# A minibinder against a helical face of antibiotic biosynthesis monooxygenase

The surface covered by the binder comprised two helical stretches of the antibiotic biosynthesis monooxygenase from Luteitalea pratensis, where alanines, valines and leucines lay beside polar and charged residues. All structures and binding effects described here came from computational prediction, not from experiment.

Target sequence: MSEASVEVRVEWSVLPPQVDAVGGVLHALLSATRGEPGCRTCTLATDMGTLVTLRLREVWDSEDALRQHLRSPRFEALASLLESAITQPRVEFVLPTGTRGFEYARGVRDAIEGTR

Starting binder, 71 residues: MLSDEEARRRIREIAREAGGDKEKAARDLLEFIRENPENFEKYGFEGFLDSIDSPAALALARALYQLLLAQ

A model of the two together, with the target as the first chain:
């Protein structure tokens, strides 16, 4: 009982004509993410309505595994993909210490660049 | 249709020519995709590229650039 799993939850919406390309890129991204050390699950759900809402859920074995993922090009690719969203994406990191927003990821990535 | 190896080589050239300018890399990759749609069929771009605004296509190309060139 040494480490608790942690979660990432991402929700965003796209226009229906965008769905095939967003889905294609996202499928490749999720496949690569599932291969990362400590990735326990990585699932996508879609909700069809006036807009297509995408809900991504990742479960990582530990916060350390999640932090390594946040520094990776795969997370950078996800952030770029979210720029296609027509609504403000919701990004949550469910940690042992509570739920954090996108600033958590920015802090993890900036710490690498700012570390002396 | 280019071979997988030649497509990867061309993508690396796009990255080198961009010199770290991610916006230029995304634009050049998007043009490469438009010129070689069969090489990117699994990403679902074919119908998308004819019907979708350039900003959304650039965001997707930027994401794909980072994914493919992070090897």
């Amino acid at each position: 009982m040494s480490e608790a799993s942690v979660e990432v939850r991402v929700e965003w919406s796209v226009l229906p004509p965008q769905v095939d390309a967003v889905g294609g890129v996202l499928h490749a991204l999720l496949s690569a993410t599932r291969g990362e050390p400590g990735c326990r699950t990585c699932t996508l759900a879609t909700d069809m309505g006036t807009l297509v809402t995408l809900r991504l859920r990742e479960v990582w074995d530990s916060e350390d595994a999640l932090r390594q993922h946040l520094r990776s090009p795969r997370f950078e690719a996800l952030a770029s993909l979210l720029e296609s969203a027509i609504t403000q994406p919701r990004v949550e990191f469910v940690l042992p210490t509570g739920t954090r927003g996108f600033e958590y990821a920015r802090g993890v990535r900036d710490a690498i660049e700012g570390t002396r | 249709m280019l071979s997988d190896e030649e497509a990867r080589r061309r993508i690396r050239e796009i990255a080198r020519e961009a010199g770290g300018d991610k916006e230029k890399a995304a634009r050049d990759l998007l043009e490469f995709i438009r010129e070689n749609p069969e090489n990117f069929e699994k990403y679902g771009f074919e119908g998308f590229l004819d019907s979708i605004d350039s900003p959304a296509a650039l965001a997707l190309a930027r994401a794909l650039y980072q994914l493919l060139l992070a090897q």

The two target stretches ran from Gln18 to Leu29 and from Pro73 to Ser84. Binder helices 3 and 4 met the first, helix 5 spanned both, and Lys22 of helix 2 reached the second. Each step mutated the current lead, meaning the best binder up to that point, and was compared with it.

## Helix 4 and the middle of helix 5

The first step changed phenylalanine 48 to tryptophan, at a helix 4 position resting against target Gln18 and Ala21. The ranking was essentially unchanged, and the starting design remained the current lead. Tryptophan touched the same two residues, suggesting room for a larger ring but little to gain from it.

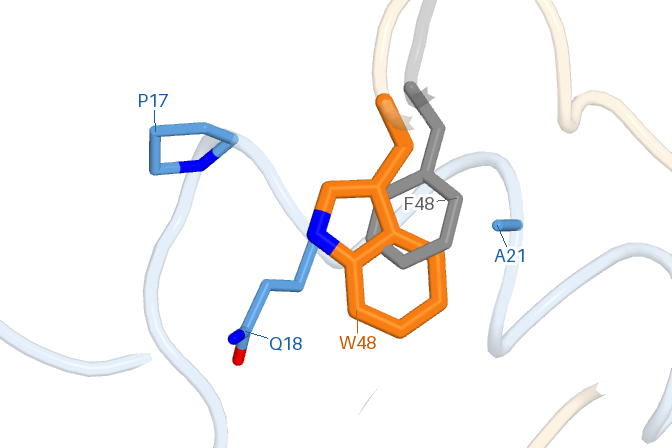
Phenylalanine 48 to tryptophan near target Pro17, Gln18 and Ala21, with the old side chain gray, the new one orange and target residues blue. The close-ups each come from a single predicted structure, whose polar contacts are dashed; the text goes by what most predictions agree on, which may be fewer bonds.

Arginine 62 in helix 5 lay against target Ser80 and formed a salt bridge with Glu83. Mutating arginine 62 to tyrosine raised predicted affinity, and this variant became the current lead. Tyrosine hydrogen-bonded to target Glu76 and packed against Glu76 and Ser80. The backbone of binder Ala59 gained a hydrogen bond to Ser80, while binder Gln66 lost those to Ala77 and Ser80. A rigid ring with a polar tip may have suited this site better than a flexible, exposed ion pair.

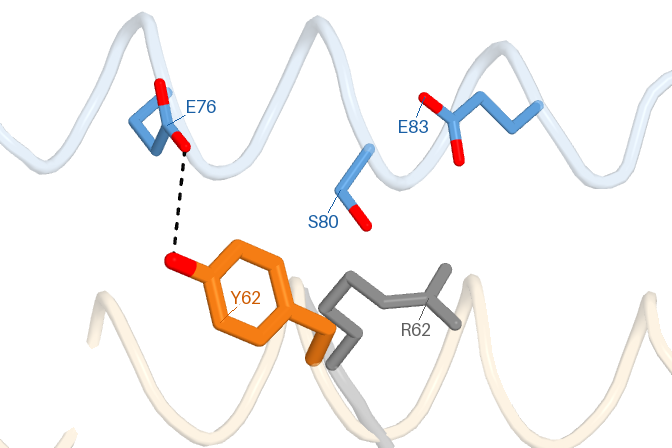
Arginine 62 to tyrosine, with target Glu76, Ser80 and Glu83.

Next came alanine 63 to leucine, where the alanine methyl group sat against target Ala77 and Leu81. Predicted affinity fell sharply. No reliable binding arrangement emerged, plausibly because the binder and target lay too close here to admit three more carbons.

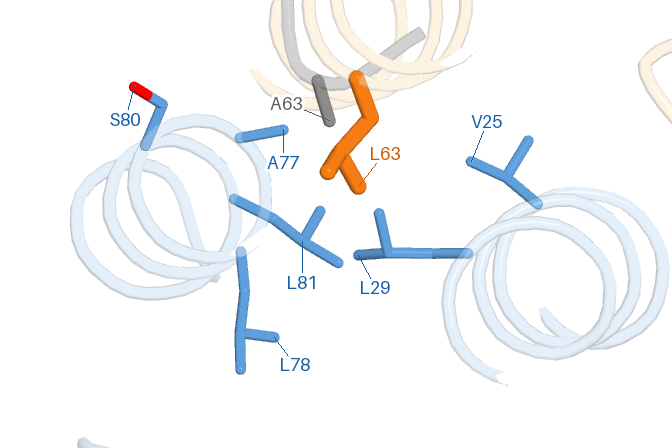
Alanine 63 to leucine among target Val25, Leu29, Ala77, Leu78, Ser80 and Leu81.

## Both flanks of helix 5

One step combined leucine 60 to isoleucine with leucine 64 to valine. Leu60 had contacted target Ala21, Val22, Val25 and Leu81, whereas Leu64 only grazed Val25. The pair ranked lower. Ile60 touched just Val22 and Ser84 of the target, although Val64 now packed against Val25. Beta-branched residues may have fitted the hydrophobic patch or the helix less well, but the two effects could not be separated.

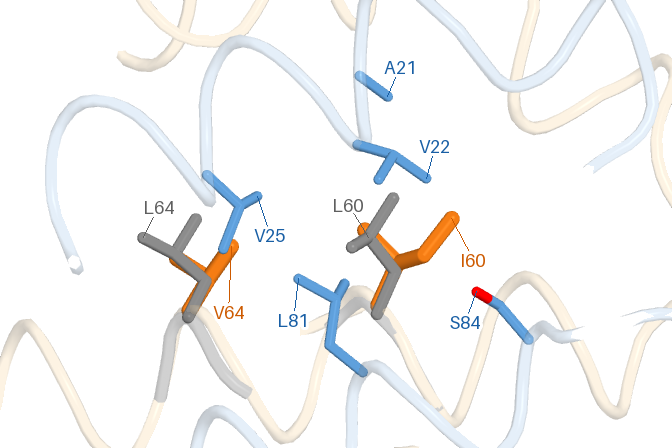
Leucine 60 to isoleucine and leucine 64 to valine, with target Ala21, Val22, Val25, Leu81 and Ser84.

Lysine 22 to arginine was then paired with tyrosine 62 to asparagine. Both original residues engaged target Glu76, the lysine through a salt bridge and the tyrosine through a hydrogen bond and packing. Predicted affinity fell steeply. Arg22 hydrogen-bonded to target Ser80 and Asn62 lay against the same serine, so the loss of both links to Glu76 was a likely cause.

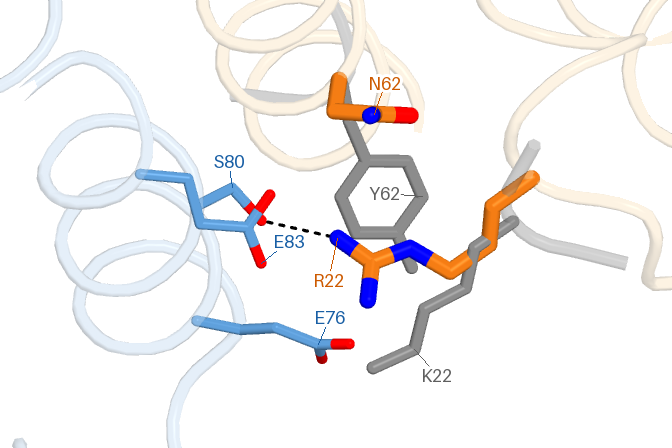
Lysine 22 to arginine and tyrosine 62 to asparagine, with target Glu76, Ser80 and Glu83.

The following mutation, leucine 64 to glutamine, replaced a side chain that only brushed target Val25. The variant ranked far lower and could not be placed on the target with confidence. So slight a contact did not explain this; the leucine may have supported the binder's own core, where an amide would be costly.

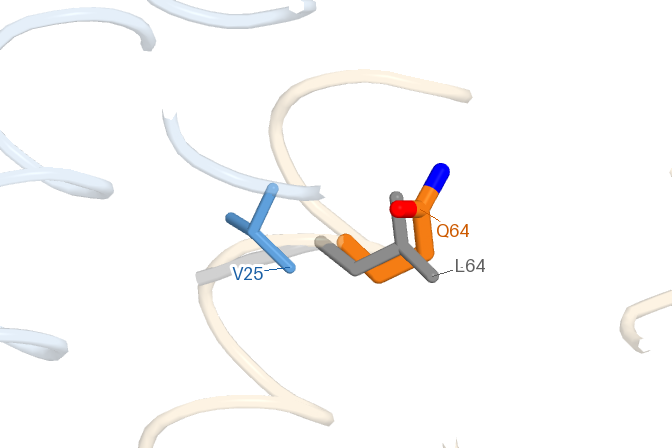
Leucine 64 to glutamine beside target Val25.

## The aromatic residues of helix 4 and their neighbours

Phenylalanine 45 to isoleucine was introduced together with alanine 63 to asparagine. In the current lead, Phe45 covered target Val25, and Ala63 met Ala77 and Leu81. Predicted affinity fell markedly. The binder docked differently, with Ile45 against target Thr87 and Asn63 making no consistent contact. Either the missing ring or an amide in a tight nonpolar site could have displaced it.

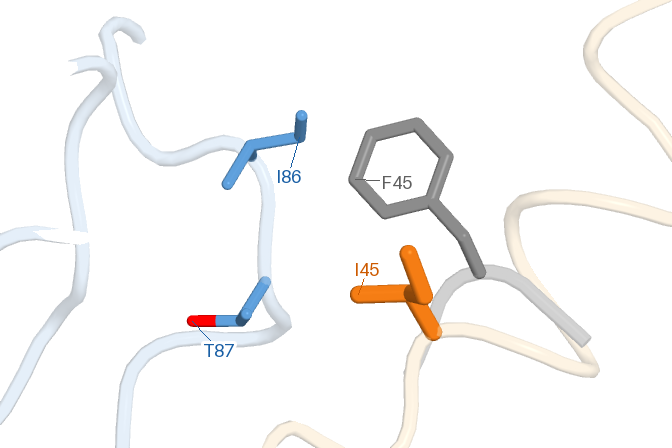
Phenylalanine 45 to isoleucine near target Ile86 and Thr87, with the earlier binder superimposed.

Another step joined phenylalanine 48 to serine with glutamine 66 to phenylalanine. Phe48 had rested on target Gln18 and Ala21, and Gln66 on Glu76 and Ala77. This design ranked much lower. Ser48 made no lasting contact, while Phe66 kept the glutamine's partners, and the salt bridge from binder Lys22 to target Glu76 disappeared. Lost coverage at 48, crowding at 66, or both may have been responsible.

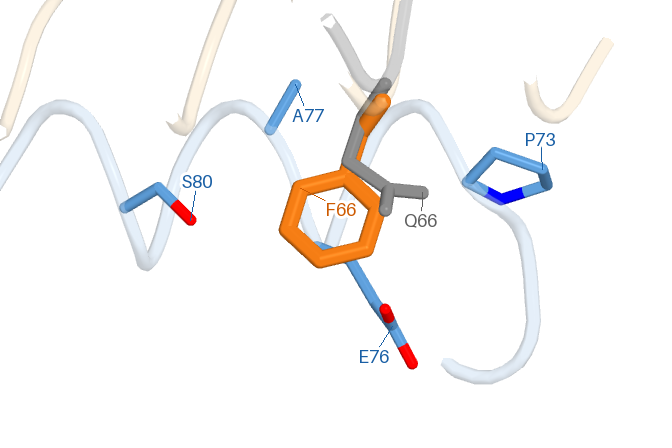
Glutamine 66 to phenylalanine, with target Pro73, Glu76, Ala77 and Ser80.

Tyrosine 62 to asparagine was next made alone, replacing the ring that contacted target Glu76 and Ser80. Predicted affinity fell by a wide margin. Asn62 hydrogen-bonded to Ser80 but was apparently too short to reach Glu76, and binder Leu67 lost target Arg74 and Ala77. This mutation was therefore enough to produce a large fall without the earlier change at position 22.

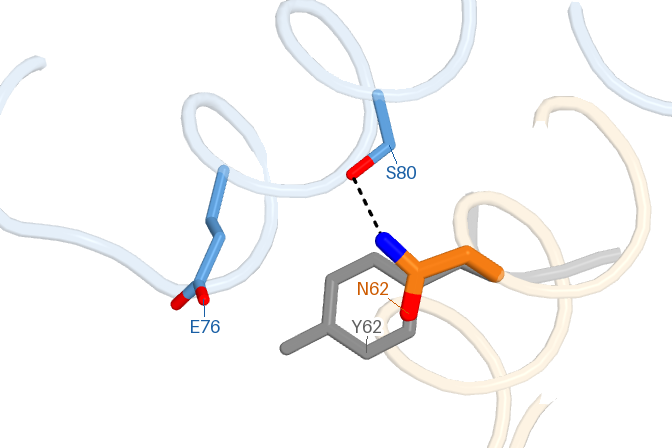
Tyrosine 62 to asparagine, with target Glu76 and Ser80.

Lysine 42 to glutamate, at a helix 3 position that skimmed target Gly24, accompanied phenylalanine 48 to tyrosine, whose original ring lay on Gln18 and Ala21. The combination ranked higher, and both mutations entered the current lead. Glu42 still only skimmed Gly24, and Tyr48 packed on Ala21 alone. Binder Leu60 gained target Ser84 but lost Ala21 and Leu81. These contacts offered no clear explanation, and neither mutation could be credited individually.

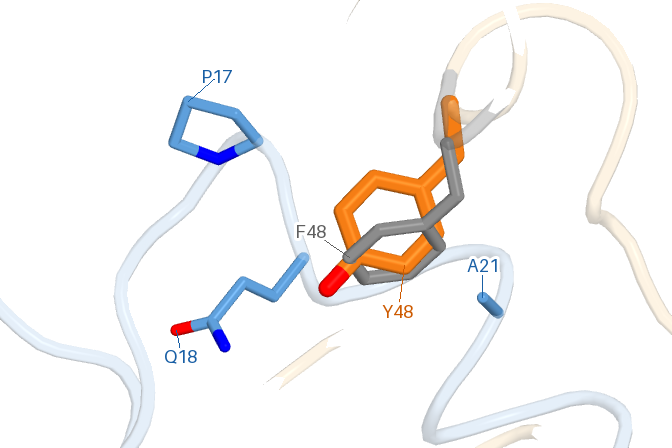
Phenylalanine 48 to tyrosine, with target Pro17, Gln18 and Ala21.

## Helix 5 between the two target stretches

By now binder Leu60 lay against target Val22 and Ser84. With the mutation of leucine 60 to aspartate, predicted affinity fell. The binder shifted and the aspartate found no stable partner, as expected for a charge that would have to shed water beside a largely nonpolar patch.

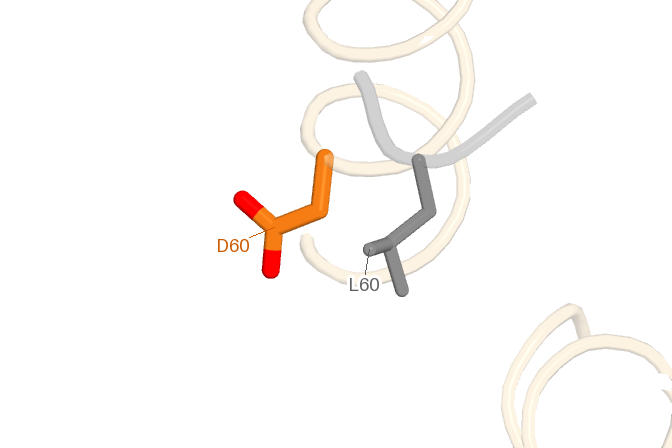
Leucine 60 to aspartate, with the earlier binder superimposed.

Tyrosine 48 to glutamine and alanine 63 to leucine were then applied together, altering the contacts with target Ala21 and with Ala77 and Leu81, respectively. The result ranked far below the current lead. The binder took a different position, in which Gln48 had no steady partner and Leu63 merely grazed target Ser84. Since Leu63 alone had already been disruptive, the glutamine's share remained uncertain.

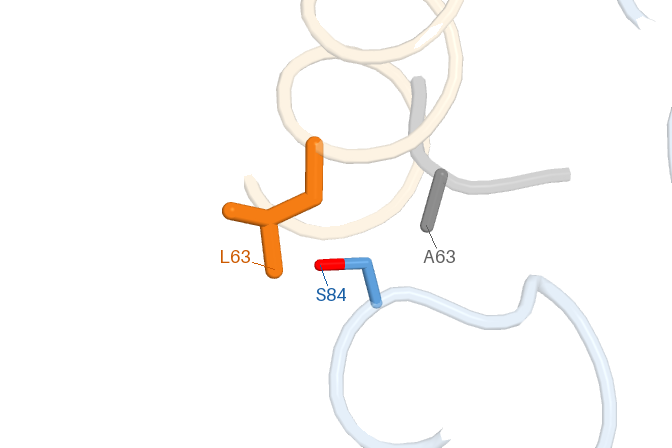
Alanine 63 to leucine near target Ser84, with the earlier binder superimposed.

Alanine 63 to isoleucine placed a beta-branched side chain at the same site, facing target Ala77 and Leu81. Predicted affinity fell heavily, and no dependable complex was obtained. Every larger residue tried here, polar or not, had appeared in a much lower-ranked design, pointing to size as the constraint.

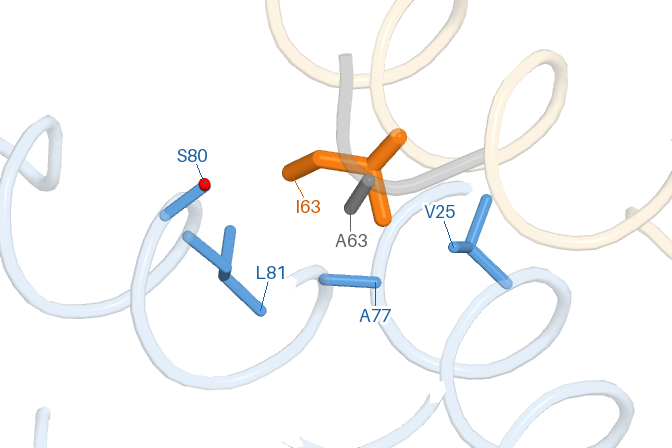
Alanine 63 to isoleucine among target Val25, Ala77, Ser80 and Leu81.

## Helix 5 along the target's Pro73 to Ser84 stretch

Glutamine 66 to histidine changed a residue lying across target Glu76 and Ala77. It ranked considerably lower. Histidine retained both contacts, but neighbouring binder Tyr62 lost its hydrogen bond and packing with Glu76. As with Phe66, a ring here coincided with a broken link to that glutamate, suggesting interference with its other partners.

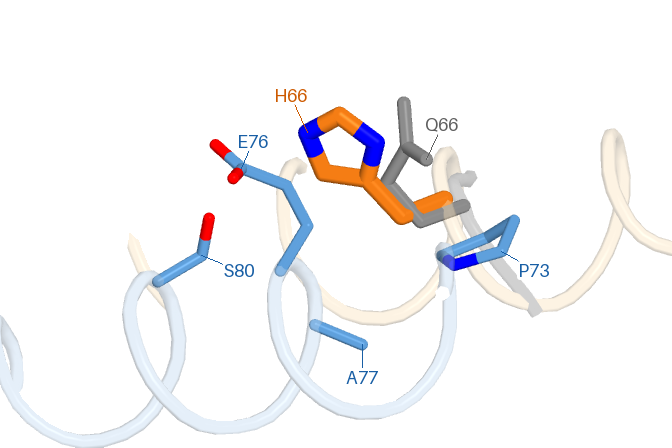
Glutamine 66 to histidine, with target Pro73, Glu76, Ala77 and Ser80.

The next step, tyrosine 62 to lysine, replaced the side chain hydrogen-bonded to target Glu76. Predicted affinity fell. Lysine behaved like the original arginine, packing on target Ser80 and pairing with Glu83, and the backbone hydrogen bond from binder Ala59 to Ser80 was lost. The salt bridge again seemed worth less than the tyrosine's arrangement.

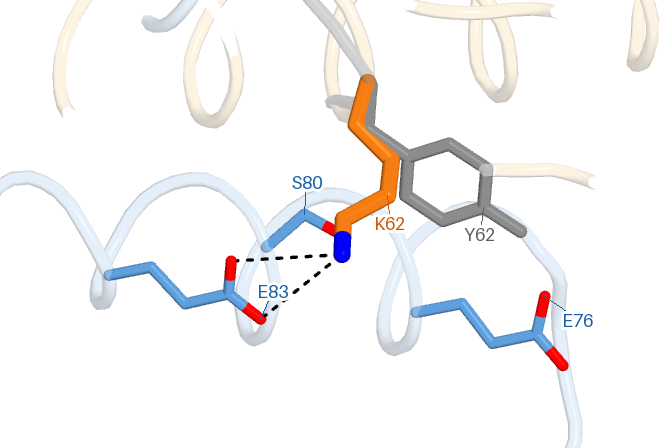
Tyrosine 62 to lysine, with target Glu76, Ser80 and Glu83.

Near the end of helix 5, binder Ala70 rested on target Pro73. Mutating alanine 70 to glycine produced a large fall in predicted affinity. Glycine only brushed Pro73 and Arg74, and a distant backbone hydrogen bond between binder Gly44 and target Ala21 was lost. Removing the methyl group probably cost both packing and helix stability.

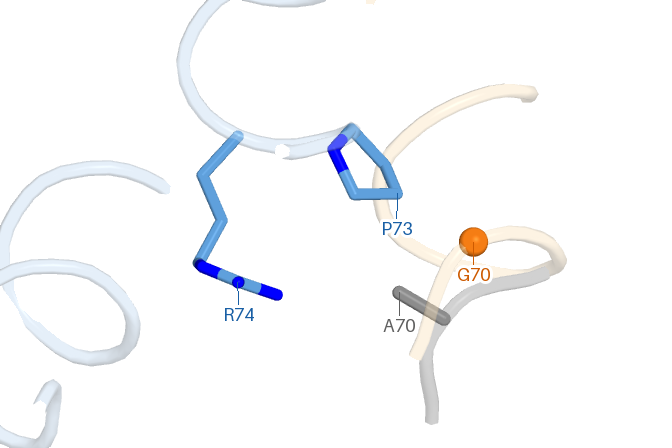
Alanine 70 to glycine beside target Pro73 and Arg74.

Glutamine 66 to leucine put a nonpolar chain where the amide had packed against target Glu76 and Ala77. Predicted affinity rose, and the variant became the current lead. Leucine kept both contacts, and binder Leu60 regained target Ala21 and Leu81. Tyr62 stopped packing on Glu76 but, unlike with histidine, preserved its hydrogen bond. The glutamine had no longer been hydrogen-bonding to the target, so a helix-favoring aliphatic residue probably covered the site at a lower desolvation cost.

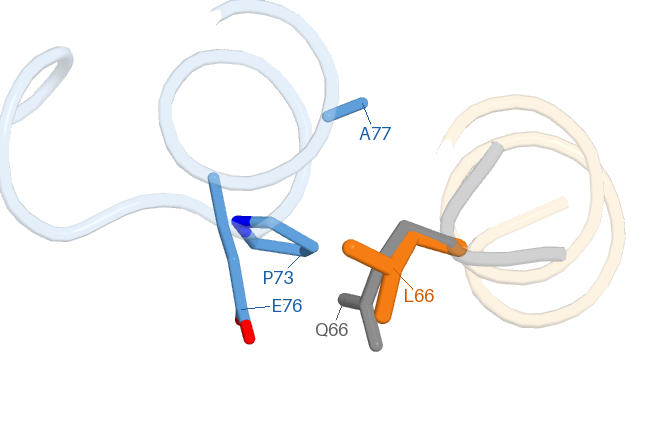
Glutamine 66 to leucine, with target Pro73, Glu76 and Ala77.

## The complete interface

The best design carried lysine 42 to glutamate, phenylalanine 48 to tyrosine, arginine 62 to tyrosine and glutamine 66 to leucine. It ranked far higher than the starting binder, and its interface was predicted with confidence.

Final binder: MLSDEEARRRIREIAREAGGDKEKAARDLLEFIRENPENFEEYGFEGYLDSIDSPAALALAYALYLLLLAQ

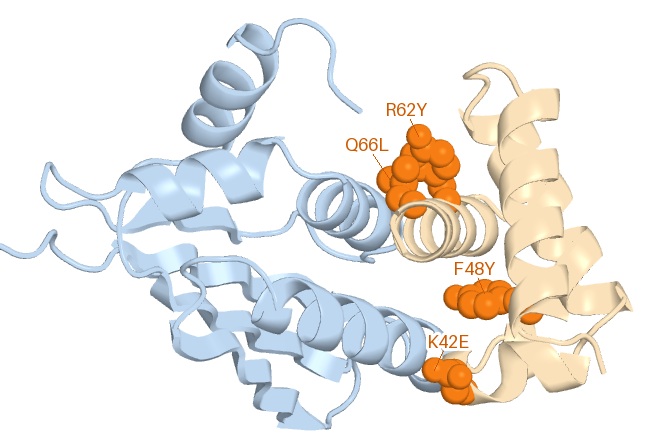
The final complex, with the target pale blue, the binder pale orange and side chains that differ from the start shown as orange spheres.

The predictions favored a close, mostly nonpolar fit along binder helix 5. This meant leucine at 60 over target Ala21, Val22 and Leu81, alanine at 63 against Ala77 and Leu81, leucine at 66 across Glu76 and Ala77, and alanine at 70 on Pro73. Binder Leu67, never mutated, linked target Ala28 and Leu29 with Arg74 and Ala77. The best designs also kept aromatic rings at binder positions 45 and 48, over target Val25 and Ala21, although these were removed only in paired mutations. The favored polar anchor was target Glu76, held by binder Lys22 and Tyr62.

The models disfavored anything larger than alanine at binder position 63, a negative charge at 60, an amide at 64, rings at 66 and glycine at 70. At 62, they preferred a tyrosine reaching Glu76 to either a short amide or a positive charge paired with Glu83.